Student: The target is a DUF4760 domain-containing protein from Sphingomonas: MTTGGVFVGMIAVYVGMRNNTRQLNAQIFLSFSDRLQTIRHMLRTELLPIWTAELPPEEVARILPGLLQVLHLILELYELREQGYVRPRMWQIWSRNIDRFLTCPIVRSLNDEIRFEFSGHDRFIAWVEQRQALASFEARPHRGKRF

The starting nanobody, numbered sequentially along its chain, is: QVQLQESGGGLVQAGGSLRLSCAASGGTSSIAAMAWFRQAPGKAREFAAGITVKYGVTDYEDSVKGRFTISRDNAKNTMYLQMNSLKPEDTAVYYCAAEPKNRYGSYRDDGTDNYWGKGTQVTVSS

Co-folded model of the target and the binder:
């Protein structure tokens, strides 16, 4: 009897090839759940304060490495989507969580740091700023929004 | 207009240390980041280390990572570069740069939009 781990690995590679993904992207896909769980844990523990507004600059600086780690994951997801490796339903699920993170007050305050850390990724920086601007526009009065 | 004044350069033996300072004055509220660039004889000016003004995010060129430490004192508008384990290859003129908030392109590039100091010579003898 072969192990389930071998079959899961073969399925991930096959799915990646069917979606125009390369062999290397299948290995990224397999590691994805571990990194996502790490990020969710950080958001529920050491990064929990980002959901409350008013942190002093020293506290923001202390959690900033964790915030940048989340942003680096978001960059990878953005690049996978731009290269066509992410199905629309998967992106719809992830983009809600991404937008919630990008629009929280502390992350909005990181414009200079994001431009600095992600230098050379101009399309990503512009996309981040666009997502943040859309949230501000949607908060304007007289704008109804369904889910 | 932002004005930048470097200090702390000099002659040091290999393995030694130096600490560079760059004091910024004038319209500093328009500055997003500060950096040290260096120019070795016969070479282009290259990024060495940088730091953001607001939250202090740092970045280093690979050849100096682990040996150089950039920091900033917000109250004094002064950036520092602690250089340890110096090598003859570190011999260069070191320039302080201040990067405006609305700059396009990579902060690692020798951009014309930066404010620049006059430079300070660092010489590492073997």

All structures and outcomes here come from computation, with nothing measured by experiment.

What happens with G50S and D59S in the binder's CDR2, together with Y107F in CDR3?

Tutor: This mutant ranks far worse, and no reliable pose emerges. Originally G50 grazes the target's F116 and D59 rests against it. Y107 lies against the target's F116 and S119, with a backbone hydrogen bond to the latter. All three mutations disturb the surroundings of one aromatic ring, but their effects cannot be separated.

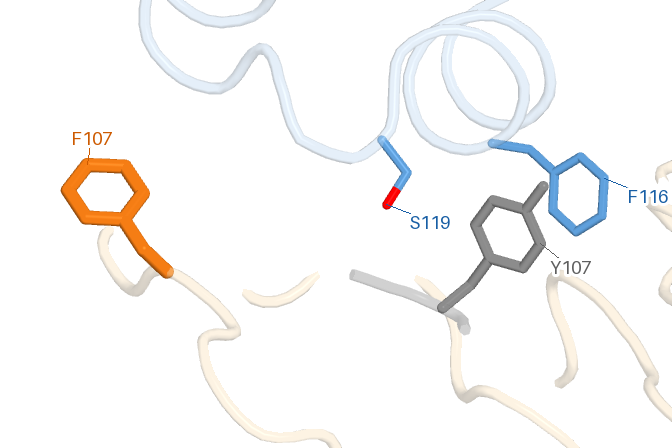
Y107F overlaid on the earlier pose near target F116 and S119, with the old side chain gray, the new one orange and target residues blue. Only one of the repeated predictions is pictured each time, with dashes for its possible hydrogen bonds; the description keeps to bonds found in a majority of the models.

Student: What about I51D in CDR2?

Tutor: Predicted affinity is far lower, and the binder's placement becomes uncertain. I51 only brushes the target's F116, so contacts explain little. The isoleucine may support the loop from within, where a charge would be poorly tolerated.

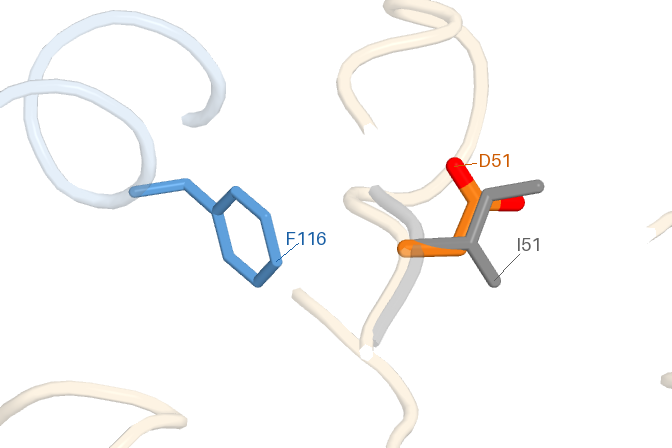
I51D overlaid on the earlier pose, beside target F116.

Student: And T112K in the binder's CDR3?

Tutor: It comes out ahead in the prediction and becomes the best design so far. Neither threonine nor lysine keeps a steady contact with the target, so the cause is unclear. Extra positive charge may suit a site bearing the target's acidic D112, E113 and E117.

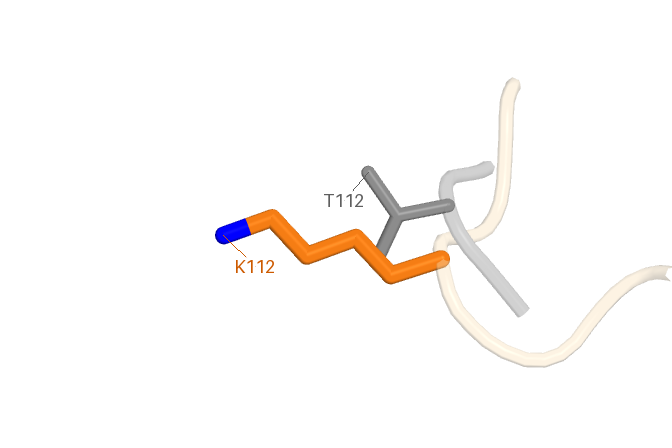
T112K, with no target residue close enough to draw.

Student: With K112 kept, how does Y107E fare?

Tutor: It ranks far worse. The binder's tyrosine sits against the target's F116 and bonds to S119 through its backbone, whereas glutamate holds no lasting contact. A flexible, charged side chain is probably a poor substitute for a ring against phenylalanine.

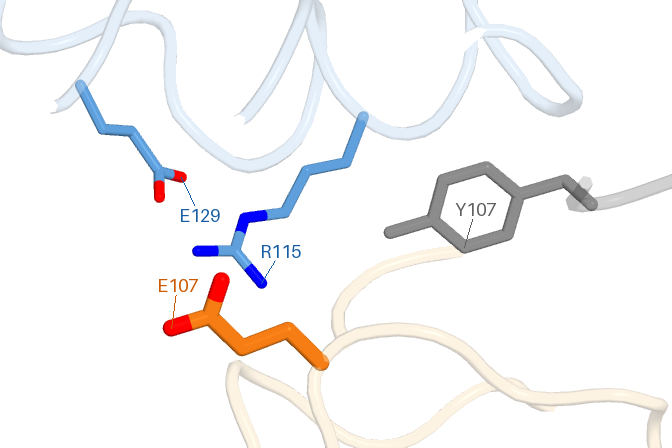
Y107E near target R115 and E129, with the old binder overlaid on the new pose.

Student: What do R103K, Y104L and S106M do together in CDR3?

Tutor: They fall far behind in the prediction. The binder's R103 backbone hydrogen-bonds to the target's R115, and Y104 leans on that same arginine, but their replacements hardly reach it. Methionine at 106 still meets the target's S119, without serine's hydrogen bond. The loop seems to loosen, though no single mutation can be blamed.

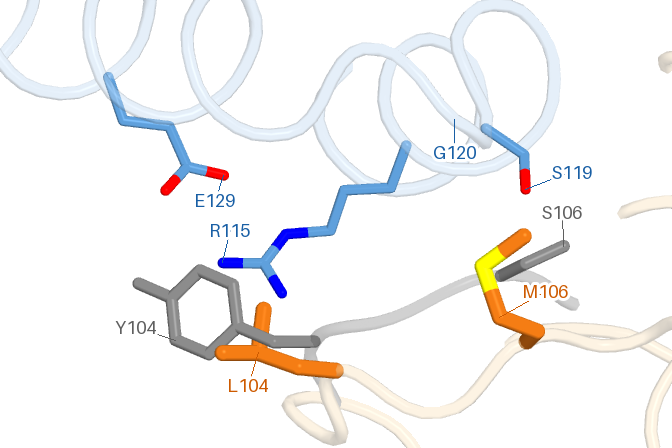
Y104L and S106M with target R115, S119, G120 and E129.

Student: How about V57Y in CDR2?

Tutor: Predicted affinity is higher, making this the best design so far. Valine touches the target's L64, L68, E113 and F116. Tyrosine keeps both leucines and F116, and exchanges E113 for contact and a hydrogen bond with E117, while the binder's Y55 loses touch with L64. A hydrophobic ring with a polar tip plausibly suits this greasy patch with an acidic rim.

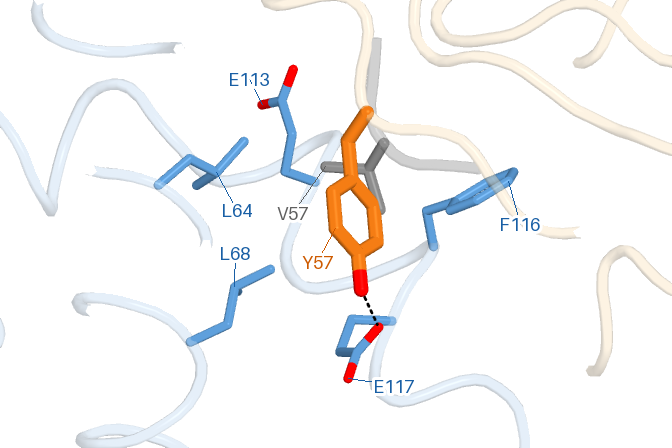
V57Y among target L64, L68, E113, F116 and E117.

Student: Carrying Y57 forward, what does Y104F do?

Tutor: It ranks about the same, so Y104 stays. In the current model, this tyrosine lies against the target's R115 and I125 and hydrogen-bonds to E129. Phenylalanine makes no consistent contact, while the binder's Y57 picks up the target's E113. The tyrosine's contacts apparently contribute little overall.

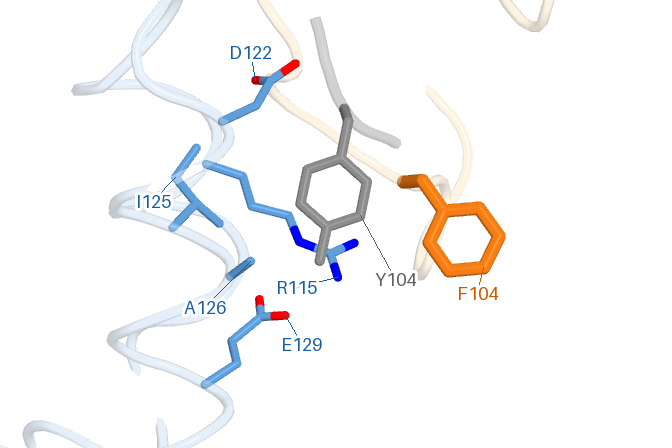
Y104F with target R115, D122, I125, A126 and E129.

Student: And S106Y, further along CDR3?

Tutor: That mutant comes out far behind in the prediction. Serine's hydrogen bond to the target's S119 disappears, and the ring settles against D122 and I125 instead. The binder's Y57 also gains contact with the target's E113, but new contacts need not mean a better fit. Together with the earlier methionine mutant, this suggests that position 106 suits a small polar residue.

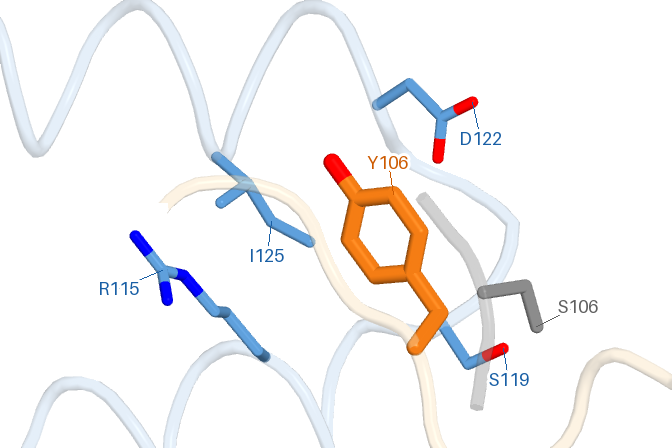
S106Y near target R115, S119, D122 and I125, with the old binder overlaid on the new pose.

Student: What if CDR3 takes N102D, R103Q and Y104D?

Tutor: Predicted affinity is far lower, with no dependable pose. Beforehand, N102 skims the target's R115, R103 bonds to it through the backbone, and Y104 contacts R115, I125 and E129. Adding two acids and removing a positive charge may repel this largely acidic site, though that reading applies only to the combination.

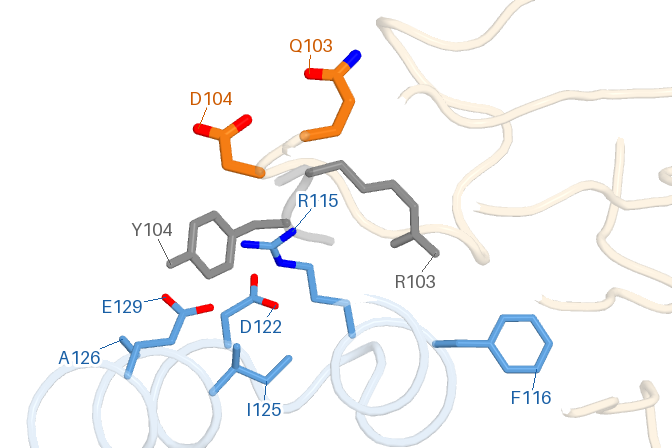
Y104D and R103Q with target R115, F116, D122, I125, A126 and E129.

Student: How does the binder do with Y57V, P100N and Y107L?

Tutor: It ranks far worse and cannot be placed with confidence. Y57V gives up the tyrosine that bonds to the target's E117, and Y107L removes a ring from F116 and S119. P100 has no stable target contact but may stiffen CDR3. Earlier designs hold a pose with V57, so that reversal alone is unlikely to explain the loss.

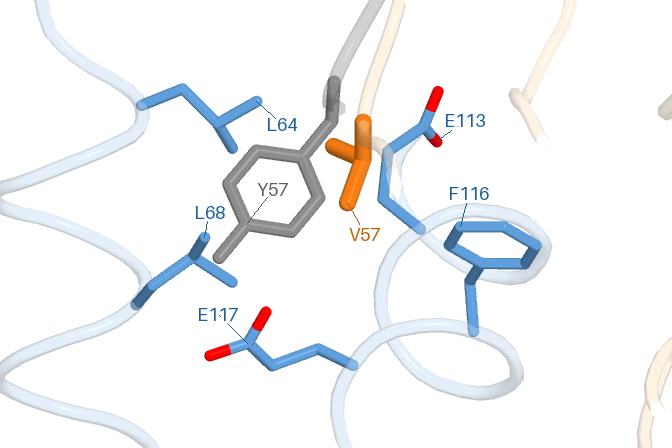
Y57V with target L64, L68, E113, F116 and E117.

Student: What is the effect of Y55D in CDR2?

Tutor: The mutant lands far behind in the prediction, without a trustworthy pose. Y55 nestles among the target's P57, V60, S109, L110 and E113, hydrogen-bonding to S109 and, through its backbone, to E113. Aspartate is probably too short and polar to cover those hydrophobic residues, and it brings negative charge near E113.

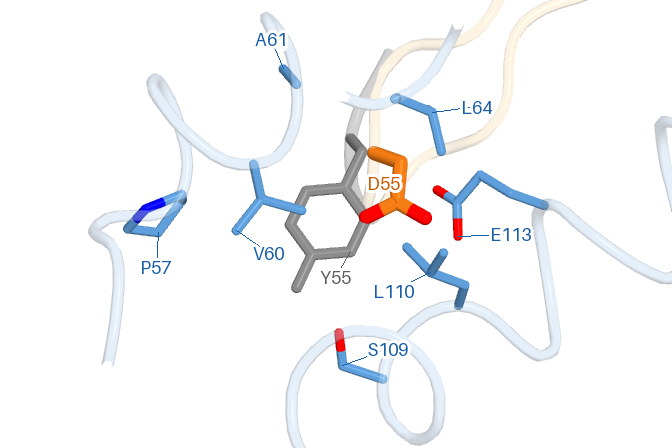
Y55D overlaid on the earlier pose, among target P57, V60, A61, L64, S109, L110 and E113.

Student: And G50L?

Tutor: It ranks far worse. Leucine presses on the target's F116, which glycine only grazes. The binder's E99 also meets F116, and its Y57 reaches the target's E113. However, the binder's D59 loses F116, and its R103 loses the backbone bond to the target's R115. Glycine may leave the room F116 needs to seat properly, which would also fit the earlier mutant containing G50S.

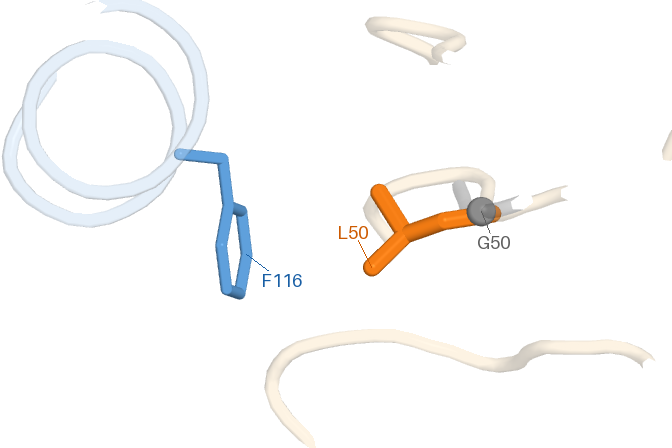
G50L beside target F116.

Student: What does T52D do in the same loop?

Tutor: Predicted affinity is far lower, and no convincing pose remains. Threonine hydrogen-bonds to the target's E113 and fits against both E113 and F116. Aspartate would replace a hydrogen-bond donor with a negative charge facing the glutamate, so repulsion is a likely cause.

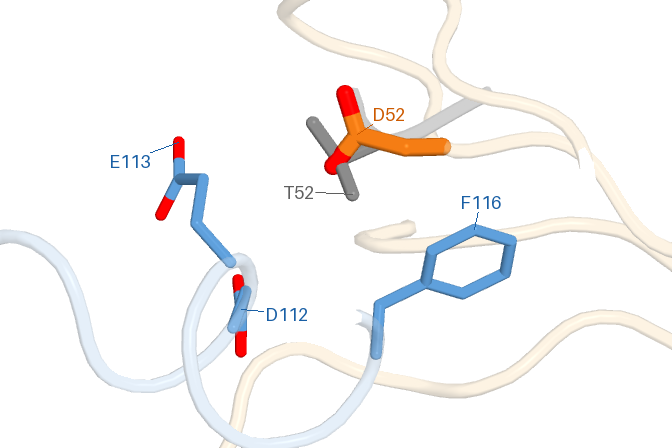
T52D with target D112, E113 and F116.

Student: What about E99A, K101R and R103Q in CDR3?

Tutor: This mutant ranks better and is now the best design so far. Lysine at 101 scarcely reaches the target's D112, while arginine lies against it and forms a salt bridge. Q103 preserves the bond to the target's R115, which uses the binder's backbone. Position 99 has no steady contact either way, but sheds an acid. The binder's R108 also gains a salt bridge to the target's E117. Better charge pairing is a plausible explanation, with the credit belonging to the set.

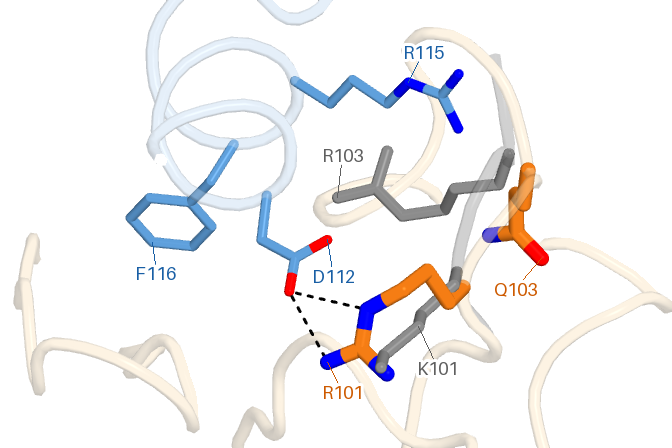
K101R and R103Q with target D112, R115 and F116.

Student: With those three retained, how do T52Y, Y57E and R108L fare?

Tutor: They come out far behind in the prediction, leaving the pose unresolved. T52 and Y57 supply hydrogen bonds to the target's E113 and E117, respectively. R108 contacts the target's F116 and S119, bonds to the F116 backbone and pairs with E117. Crowding at 52, an acid facing E117 and the loss of the arginine could each contribute.

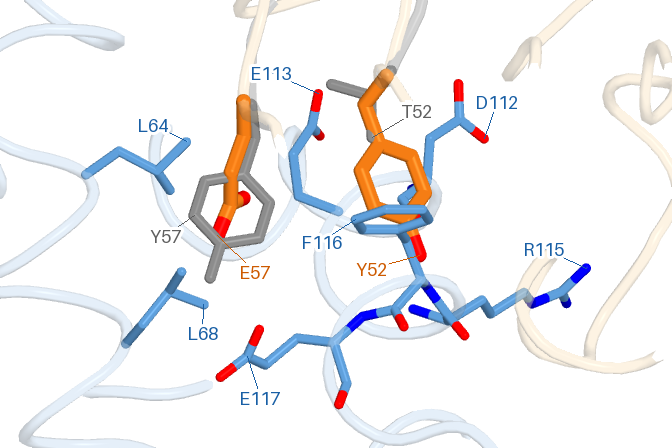
Y57E and T52Y overlaid on the earlier pose, with target L64, L68, D112, E113, R115, F116 and E117.

Student: And R101K, Q103G and R108S?

Tutor: The combination ranks far worse. Both salt bridges, to the target's D112 and E117, vanish, as do the hydrogen bonds to R115 and the F116 backbone. K101 merely brushes D112 and R115, G103 skims R115, and S108 hardly meets S119. The arginines' reach probably matters, and glycine may make the loop floppier, but the individual costs are unknown.

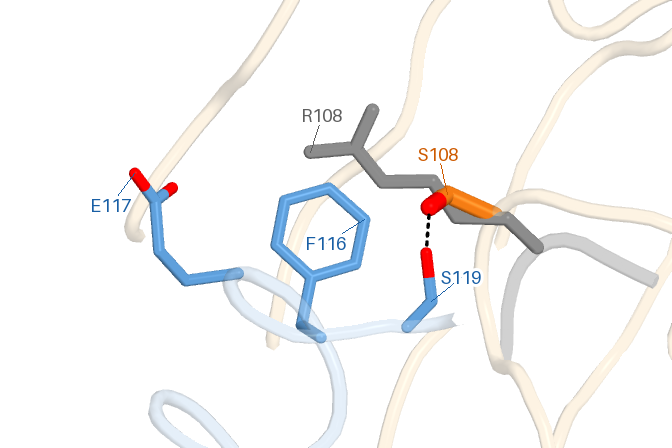
R108S with target F116, E117 and S119.

Student: What does Y104F do in this background?

Tutor: Predicted affinity is essentially unchanged, so the tyrosine stays. Either ring only grazes the target's R115, although the binder's Y107 gains a hydrogen bond to the target's D112. Once again, the hydroxyl at 104 looks dispensable.

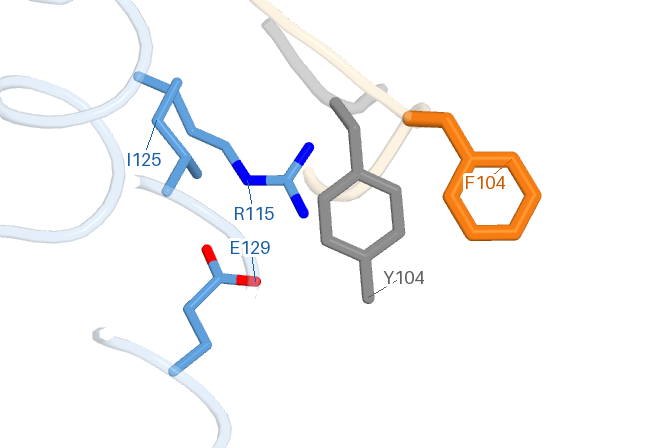
Y104F with target R115, I125 and E129.

Student: Which design is best overall?

Tutor: The one carrying V57Y, E99A, K101R, R103Q and T112K. It ranks far better than the start, and its interface is predicted with confidence.

Its sequence is: QVQLQESGGGLVQAGGSLRLSCAASGGTSSIAAMAWFRQAPGKAREFAAGITVKYGYTDYEDSVKGRFTISRDNAKNTMYLQMNSLKPEDTAVYYCAAAPRNQYGSYRDDGKDNYWGKGTQVTVSS

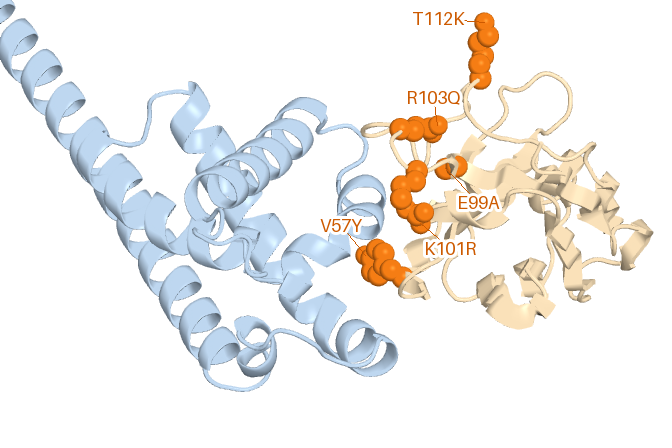
The final complex, with the target pale blue, the binder pale orange and side chains that differ from the start as orange spheres.

Student: So what does this target want from a binder?

Tutor: The predictions favor surrounding the target's F116 while pairing with the acids nearby. The binder's F47, T52, Y57, D59, Y107 and R108 all meet that ring, and glycine at 50 seems to leave it room.

In CDR2, they favor tyrosines at 55 and 57, which cover hydrophobic patches and hydrogen-bond to the target's S109 and E117. Position 52 suits a small hydrogen-bond donor facing the target's E113.

In CDR3, they favor tyrosine at 107 and a small polar residue at 106. Arginines at 101 and 108 reach the target's D112 and E117, though the evidence for both comes from combined mutations. Position 103 grips the target's R115 through its backbone, 104 accepts tyrosine or phenylalanine, and lysine at 112 helps without steady contact.

The predictions argue against acids at binder positions 51, 52, 55 and 107, and against bulk at 50 or 106, even when it creates new contacts.